# Substitutions in a minibinder against an ArnR1-like winged helix protein

The target is the ArnR1-like winged helix-turn-helix domain-containing protein from Candidatus Aenigmatarchaeota archaeon.

Target sequence: MSRIPKESIYILRKLYTWNRIGNKYINVHYVFRAFPKRLRNKKLFKEWVNELVKLELVLLHKNGECISLNKHKLGEIESLIYS

Starting binder sequence: NREAEENREILKRLLREAAEDEELAQLVVRYVREAFAEVAREEGEDPARYESPDIFSGSKSELAAIMLDEVEDMGDGSEDLDAYARIVVAGLAQ

Structure prediction before any mutation:
């Protein structure tokens, strides 16, 4: 867990700040746009989201168009965001 | 410049008010979505993604709060923020 890229932690932080947890999903484009332009790389962003989904920290909705935080992993997510 | 600074301040104030007023949020969110779509079109992205009914689960005031967070994160030197603010202010002036 401590090896998670800082950009993936940024995704978690935005979803957490926006209270996008469980069934309160948001389109991935809102999260992608929140990145500074120098960090906006579609390929890397997809890889970061996919890693978070594999770790079960993020859930996919609407055929992969939307994401939210896994409410059963909030303790782990908070540890990553606030560390 | 003064006009861009004024537009940014107006947009931020509208979003703060909309975050606490669902009726205002319905209007403000619509104009901000249209601004997002216009800028996305200029950058070659598909603007329809911002107008999809499935892009957000929640109230319009919640979306206004999210939009405010995005706007504040962009910072005053952002060309995107200046464009969003210009488009929203021009739209609401009608």

All structures and outcomes here are computed predictions, not experimental measurements.

## 1. D54E

Binder D54 sits in a loop against target K62. Scoring places D54E level with the parent, the best design so far, which is therefore kept. The longer glutamate finds no steady partner, suggesting that this contact contributes little.

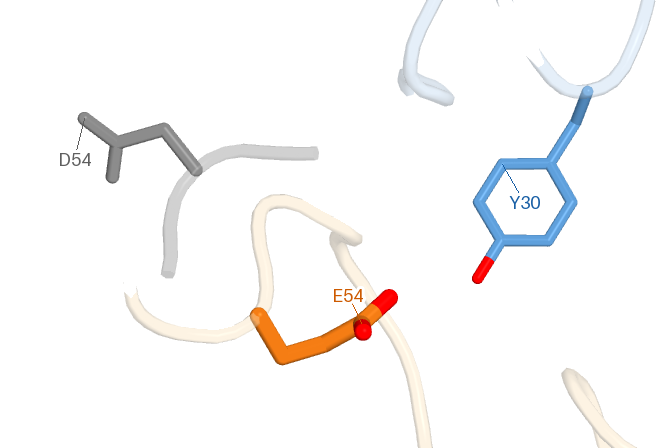
D54E near target Y30, with the old binder overlaid on the new pose, the old side chain gray, the new one orange and the target blue. Dashes in these pictures mark polar contacts in a single prediction; the text follows the consensus of the predictions, so the two can differ.

## 2. E45D+F56K+I66A+D69F

In the binder's loops, E45 grazes target F32 and F56 lies against target R20 and I26. On helix 4, I66 contacts target W18 and I26, while D69 pairs with target K14 and hydrogen-bonds to W18. Introduced together, the substitutions impair predicted binding and are dropped. No reliable bound arrangement emerges. Losing hydrophobic packing and a salt bridge is a plausible cause, but no single substitution can be blamed.

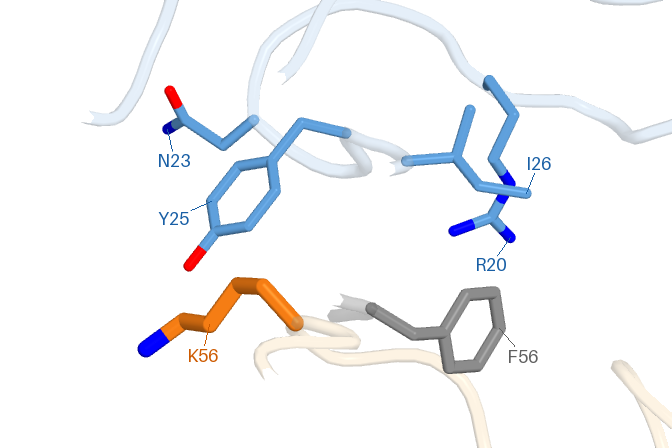
F56K overlaid on the parent's pose, with target R20, N23, Y25 and I26.

## 3. E45K

Binder loop residue E45 only brushes target F32. The outcome of E45K is no real change in predicted binding, so the parent stays. The lysine makes no lasting contact, and binder E43 loses its salt bridge to target K37. Neither interaction seems essential here.

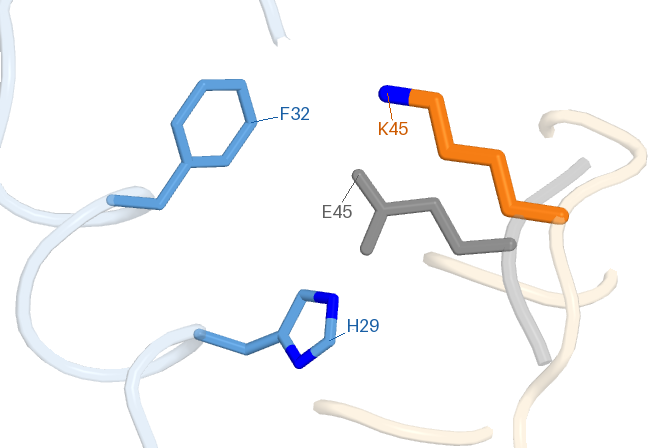
E45K with target H29 and F32.

## 4. I66A

Binder I66, on helix 4, rests on target W18 and I26. The I66A variant is predicted to bind less strongly and is set aside. This substitution alone leaves the binder without a dependable pose, probably because alanine is too small to cover that hydrophobic patch.

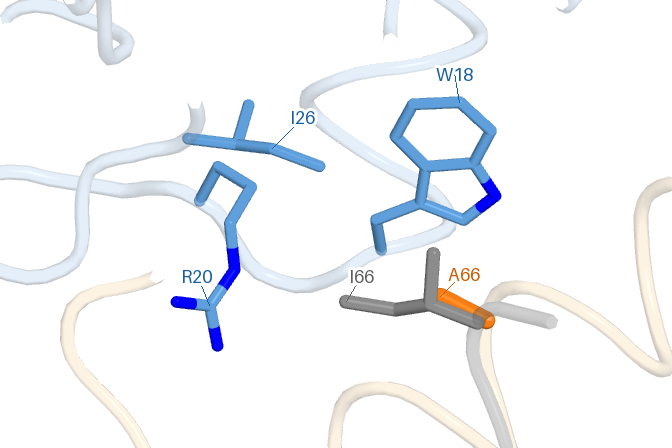
I66A with target W18, R20 and I26.

## 5. D73R

On binder helix 4, D73 forms a salt bridge with target K14. The D73R variant is expected to keep the parent's affinity and is not adopted. Arginine puts a positive charge beside K14, while binder E45 and R49 gain contacts with target K42 and N27, respectively. Those gains may offset the repulsion, or the original bridge may matter little.

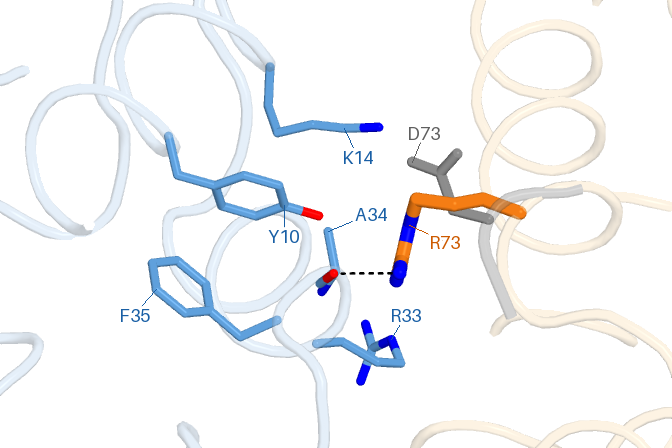
D73R with target Y10, K14, R33, A34 and F35.

## 6. I55L

Binder loop residue I55 touches target N27 and Y30 and shares a backbone hydrogen bond with N27. Scoring places I55L far above the parent, and it becomes the new parent.

Leucine keeps the N27 interactions but trades target Y30 for K62, E65 and C66. Because it branches farther from the backbone than isoleucine, it may fit this neighboring surface better. Other contacts shift too: binder E43 gains a salt bridge to target R33, for example, while binder E70 leaves target W18.

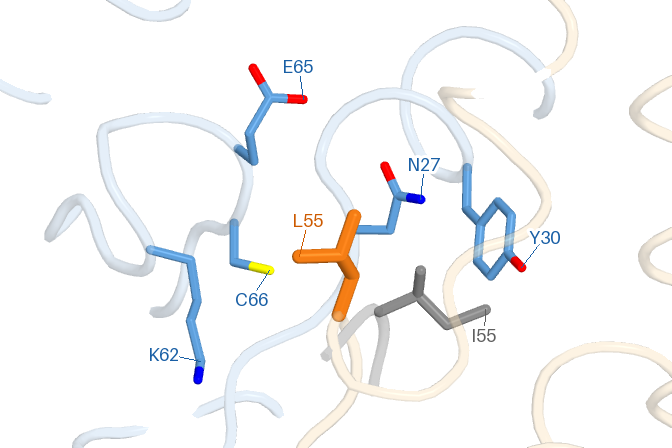
I55L with target N27, Y30, K62, E65 and C66.

## 7. R49N+S57L+E70R+D73P

Binder R49, on helix 3, contacts target N27 and H29, and loop residue S57 hydrogen-bonds to target R20, N23 and Y25. On helix 4, E70 touches target A34 and D73 pairs with target K14. Introduced into this binder, the set impairs modelled binding and is discarded.

N49 adds a hydrogen bond to target H29, but L57 loses the one to N23. R70 reaches target W18 while approaching the positive R33, and P73 has no steady partner. The lost bonds, charge repulsion and a proline within a helix could all contribute.

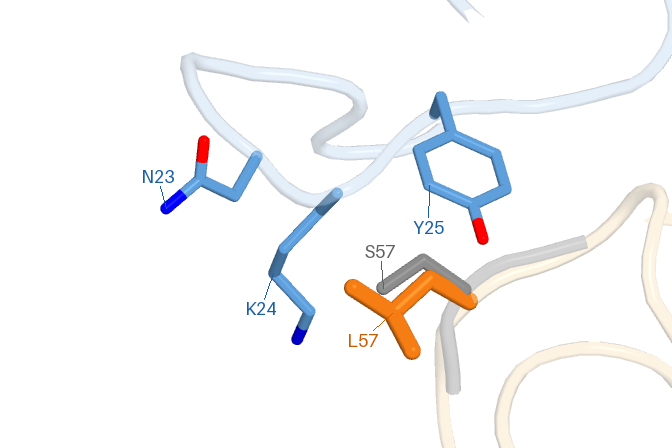
S57L with target N23, K24 and Y25.

## 8. E70M

Binder E70 lies against target A34. The outcome of E70M is a gain in predicted binding, and it is carried forward with I55L. Methionine spans target W18, R33 and A34. A flexible, uncharged side chain probably suits this patch, where a tryptophan ring, an alanine and the carbon stem of an arginine offer nonpolar surface.

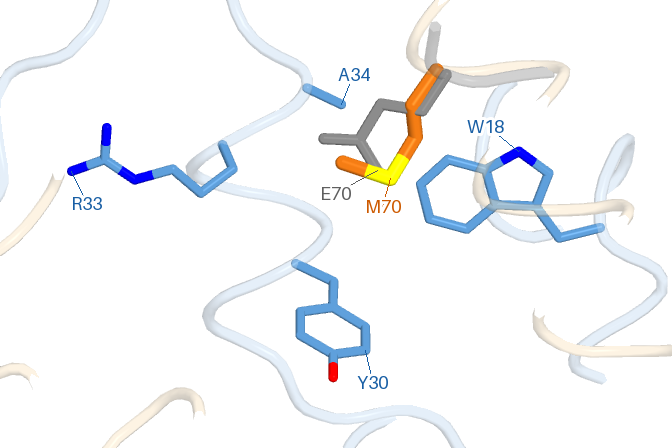
E70M with target W18, Y30, R33 and A34.

## 9. Y50K

On binder helix 3, Y50 nestles against target H29, Y30 and R33 and hydrogen-bonds to that arginine. The Y50K variant is predicted to bind less strongly, so tyrosine stays. Lysine holds none of these contacts, and neighboring binder R49 lets go of target N27 and H29. The ring likely anchors this stretch, whereas a positive charge is a poor match for target R33.

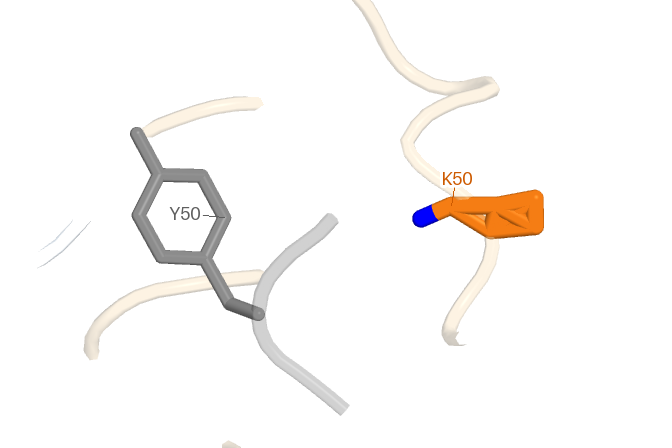
Y50K with the old binder overlaid on the new pose and no target residue close enough to draw.

## 10. A40Q

Binder A40, on helix 2, just reaches target R33. The A40Q variant is expected to lose affinity and is not kept. Glutamine makes fuller contact with that arginine, but binder E45 loses its salt bridge to it and binder Y50 its hydrogen bond. The added bulk may disturb better interactions than it supplies.

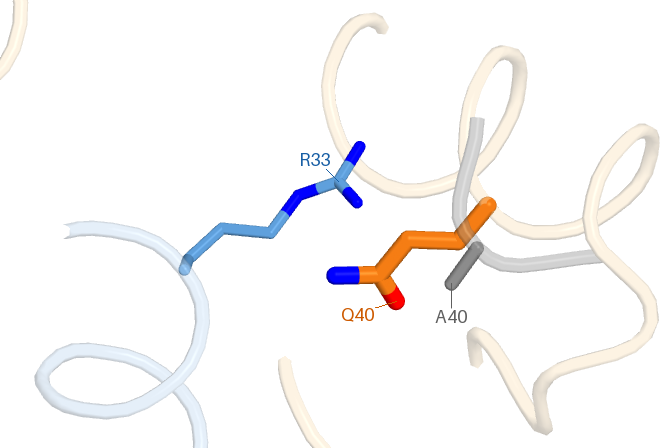
A40Q with target R33.

## 11. R33Q

The binder's own R33, on helix 2, skims target Y30. Scoring puts R33Q level with the parent, which is retained. Glutamine hydrogen-bonds to Y30, while binder E45 leaves target F32. A new hydrogen bond may bring little when it merely replaces bonds to water.

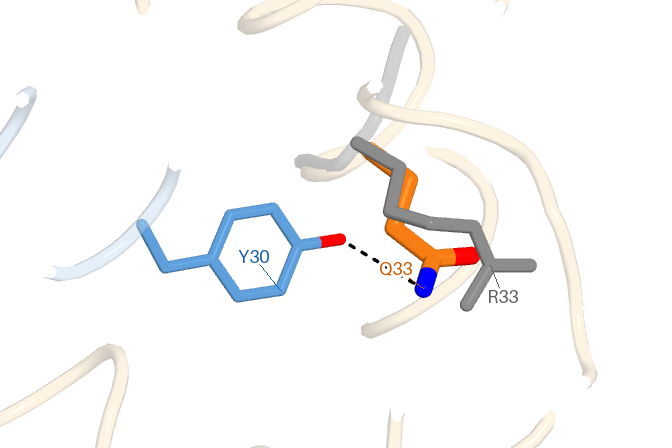
Binder R33Q with target Y30.

## 12. D80K

On binder helix 5, D80 forms a salt bridge with target R40. When introduced into the parent, D80K impairs predicted binding and is rejected. Lysine sits near target R33 and R40, and binder E43 also loses its bridge to R40. Replacing attraction with repulsion beside these arginines is the likely cost.

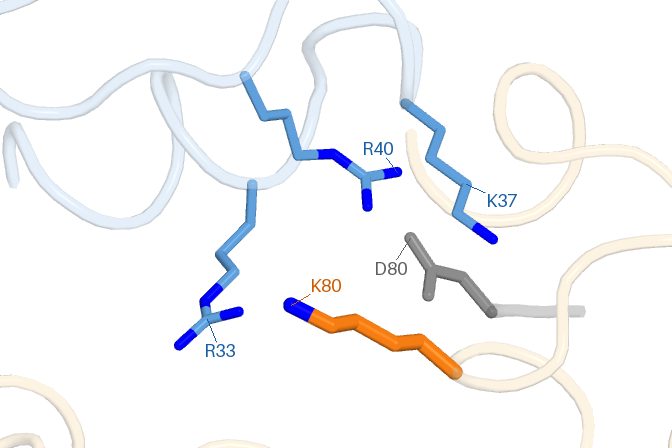
D80K with target R33, K37 and R40.

## 13. E51Y

Binder E51, on helix 3, has no stable contact with the target. E51Y brings no real change in computed binding, and the parent stands. Tyrosine finds no partner either, consistent with a position outside the interface.

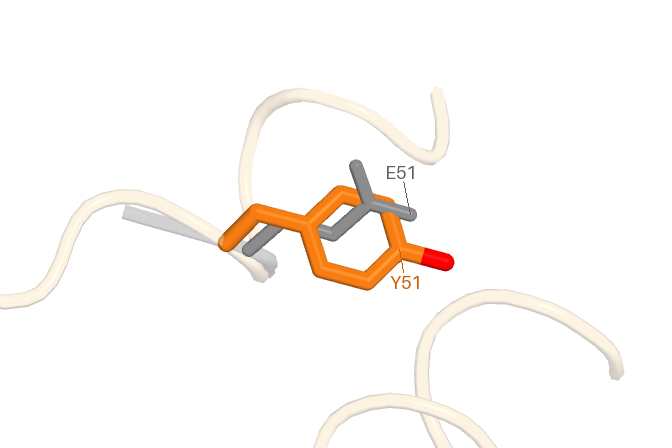
E51Y, with no target residue close enough to draw.

## 14. Y50L

Binder Y50 contacts target H29, Y30 and R33, with a hydrogen bond to the last. The Y50L variant is predicted to bind less strongly and is dropped. Leucine touches the same residues but cannot make that bond. Taken with Y50K, this suggests that tyrosine's broad ring, its hydroxyl or both add something beyond simple hydrophobic contact.

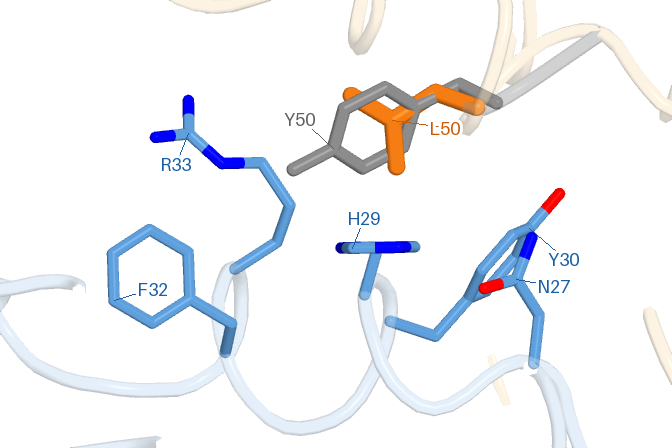
Y50L with target N27, H29, Y30, F32 and R33.

## 15. F36M

Binder F36, on helix 2, leans on target Y30. The F36M variant is expected to match the parent's affinity, so the parent stays. Methionine reaches both target Y30 and R33, but binder E43 loses its bridge to target R40 and binder E45 leaves target F32. The gains and losses may cancel.

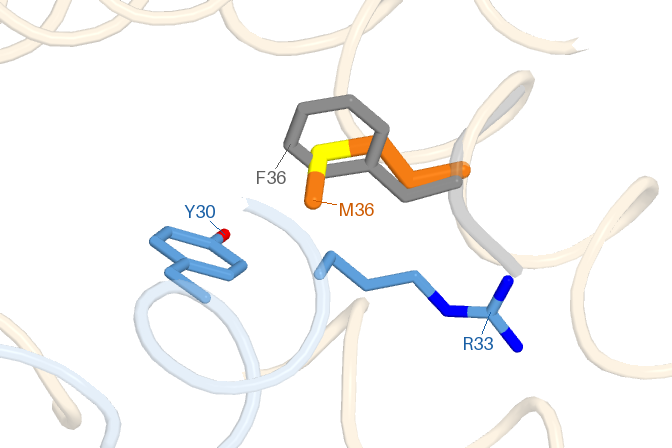
F36M with target Y30 and R33.

## 16. F36M+E43D+R49D+M67F

Binder F36 and helix 4 residue M67 both touch target Y30, and E43 on helix 2 pairs with target R33 and R40. Binder R49 contacts target N27 and H29 while lying near the positive K42. Scoring places the combination above the parent, and all four substitutions are carried forward.

M36 adds contact with target R33, D43 bridges only to R33, and F67 stays on Y30. D49 preserves its predecessor's contacts without the like-charge pairing. Elsewhere, binder E45 gains a salt bridge to target K42, and binder D80 and Y84 engage target R33 as Y50 loses its hydrogen bond there. Relief of repulsion is a plausible explanation, but only F36M has been tried alone, and it is neutral.

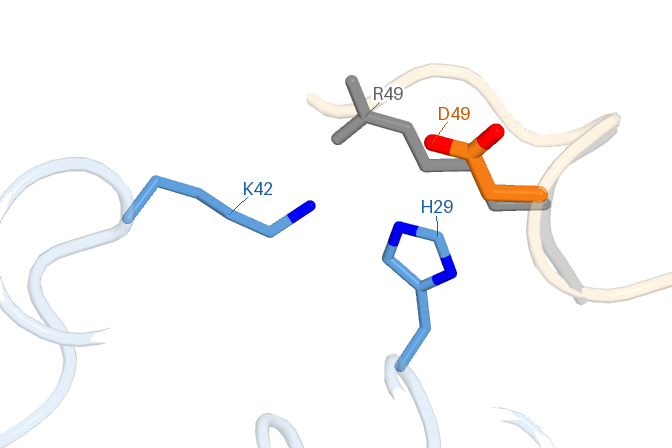
R49D with target H29 and K42.

## 17. F67R

Binder F67 rests against target Y30. The outcome of F67R is a loss of predicted binding, so phenylalanine remains. Arginine still touches Y30 and adds a hydrogen bond to it, but binder Y84 loses its bond to target R33. The site probably prefers a nonpolar side chain, since shielding a charge from water is costly.

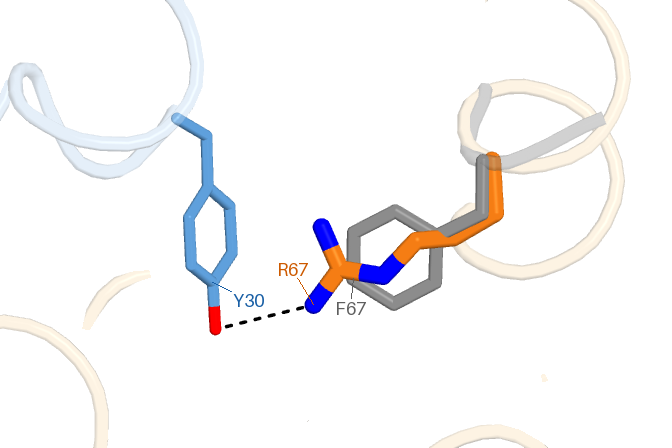
F67R with target Y30.

## 18. D54I

In this parent, binder D54 only grazes target Y25 and K62. The D54I variant is predicted to bind less strongly and is set aside. Isoleucine makes only faint contact with K62, so the contacts do not explain the loss. Since glutamate is tolerated in the starting design, this loop position may favor an acidic or polar residue.

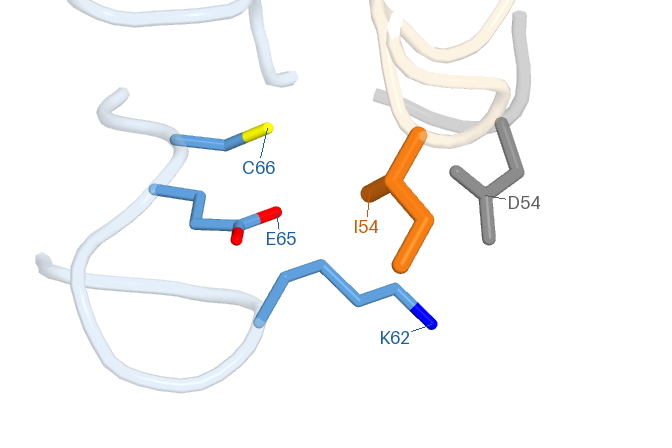
D54I with target K62, E65 and C66.

## 19. D43T+E62M+D69Y+E79N

These binder acids all form salt bridges: D43 with target R33, E62 on helix 4 with target R20 and K24, D69 with target K14, and E79 on helix 5 with target K37. D69 also hydrogen-bonds to target W18. The variant is predicted to bind far less strongly and is discarded.

All those bonds disappear. T43, M62 and N79 scarcely reach the target, and Y69 retains only packing against W18. The collective loss of charge pairing is the likely cause, though each position's share is unknown.

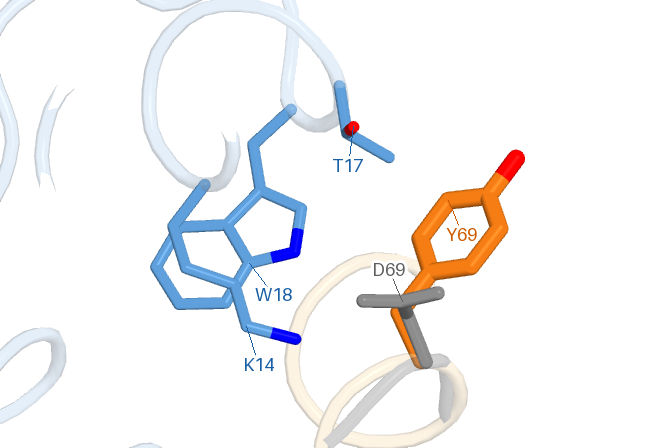
D69Y with target K14, T17 and W18.

## What this target wants from a binder

The best design is variant 16, which carries F36M+E43D+R49D+I55L+M67F+E70M. It is predicted to bind far better than the start, with a confidently modelled interface.

Final binder sequence: NREAEENREILKRLLREAAEDEELAQLVVRYVREAMAEVAREDGEDPADYESPDLFSGSKSELAAIFLDMVEDMGDGSEDLDAYARIVVAGLAQ

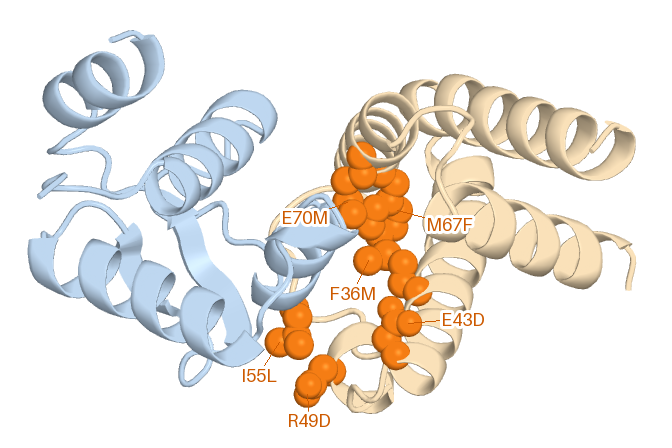
The final complex, with the target pale blue, the binder pale orange and side chains that differ from the start as orange spheres.

The predictions favor well-fitted hydrophobic contacts. The clearest are binder L55 against target N27, K62, E65 and C66, binder I66 over target W18 and I26, and binder M70 across target W18, R33 and A34. Around target Y30, they favor tyrosine at binder position 50 and a nonpolar residue at 67, while 36 accepts phenylalanine or methionine. The best design also keeps F56 and S57 in the loop that pairs with the target's backbone, although neither is tested alone.

Around these contacts, the predictions favor acids facing the target's lysines and arginines. Binder D80 has direct support, while the acids at 43, 49, 62, 69 and 79 are supported only by combined substitutions. Not every charge matters equally, as 45 and 73 tolerate reversal in the starting design.

The predictions argue against positive charge at binder positions 50, 67 and 80, shrinking 66, enlarging 40, making 54 hydrophobic, or removing several salt bridges at once.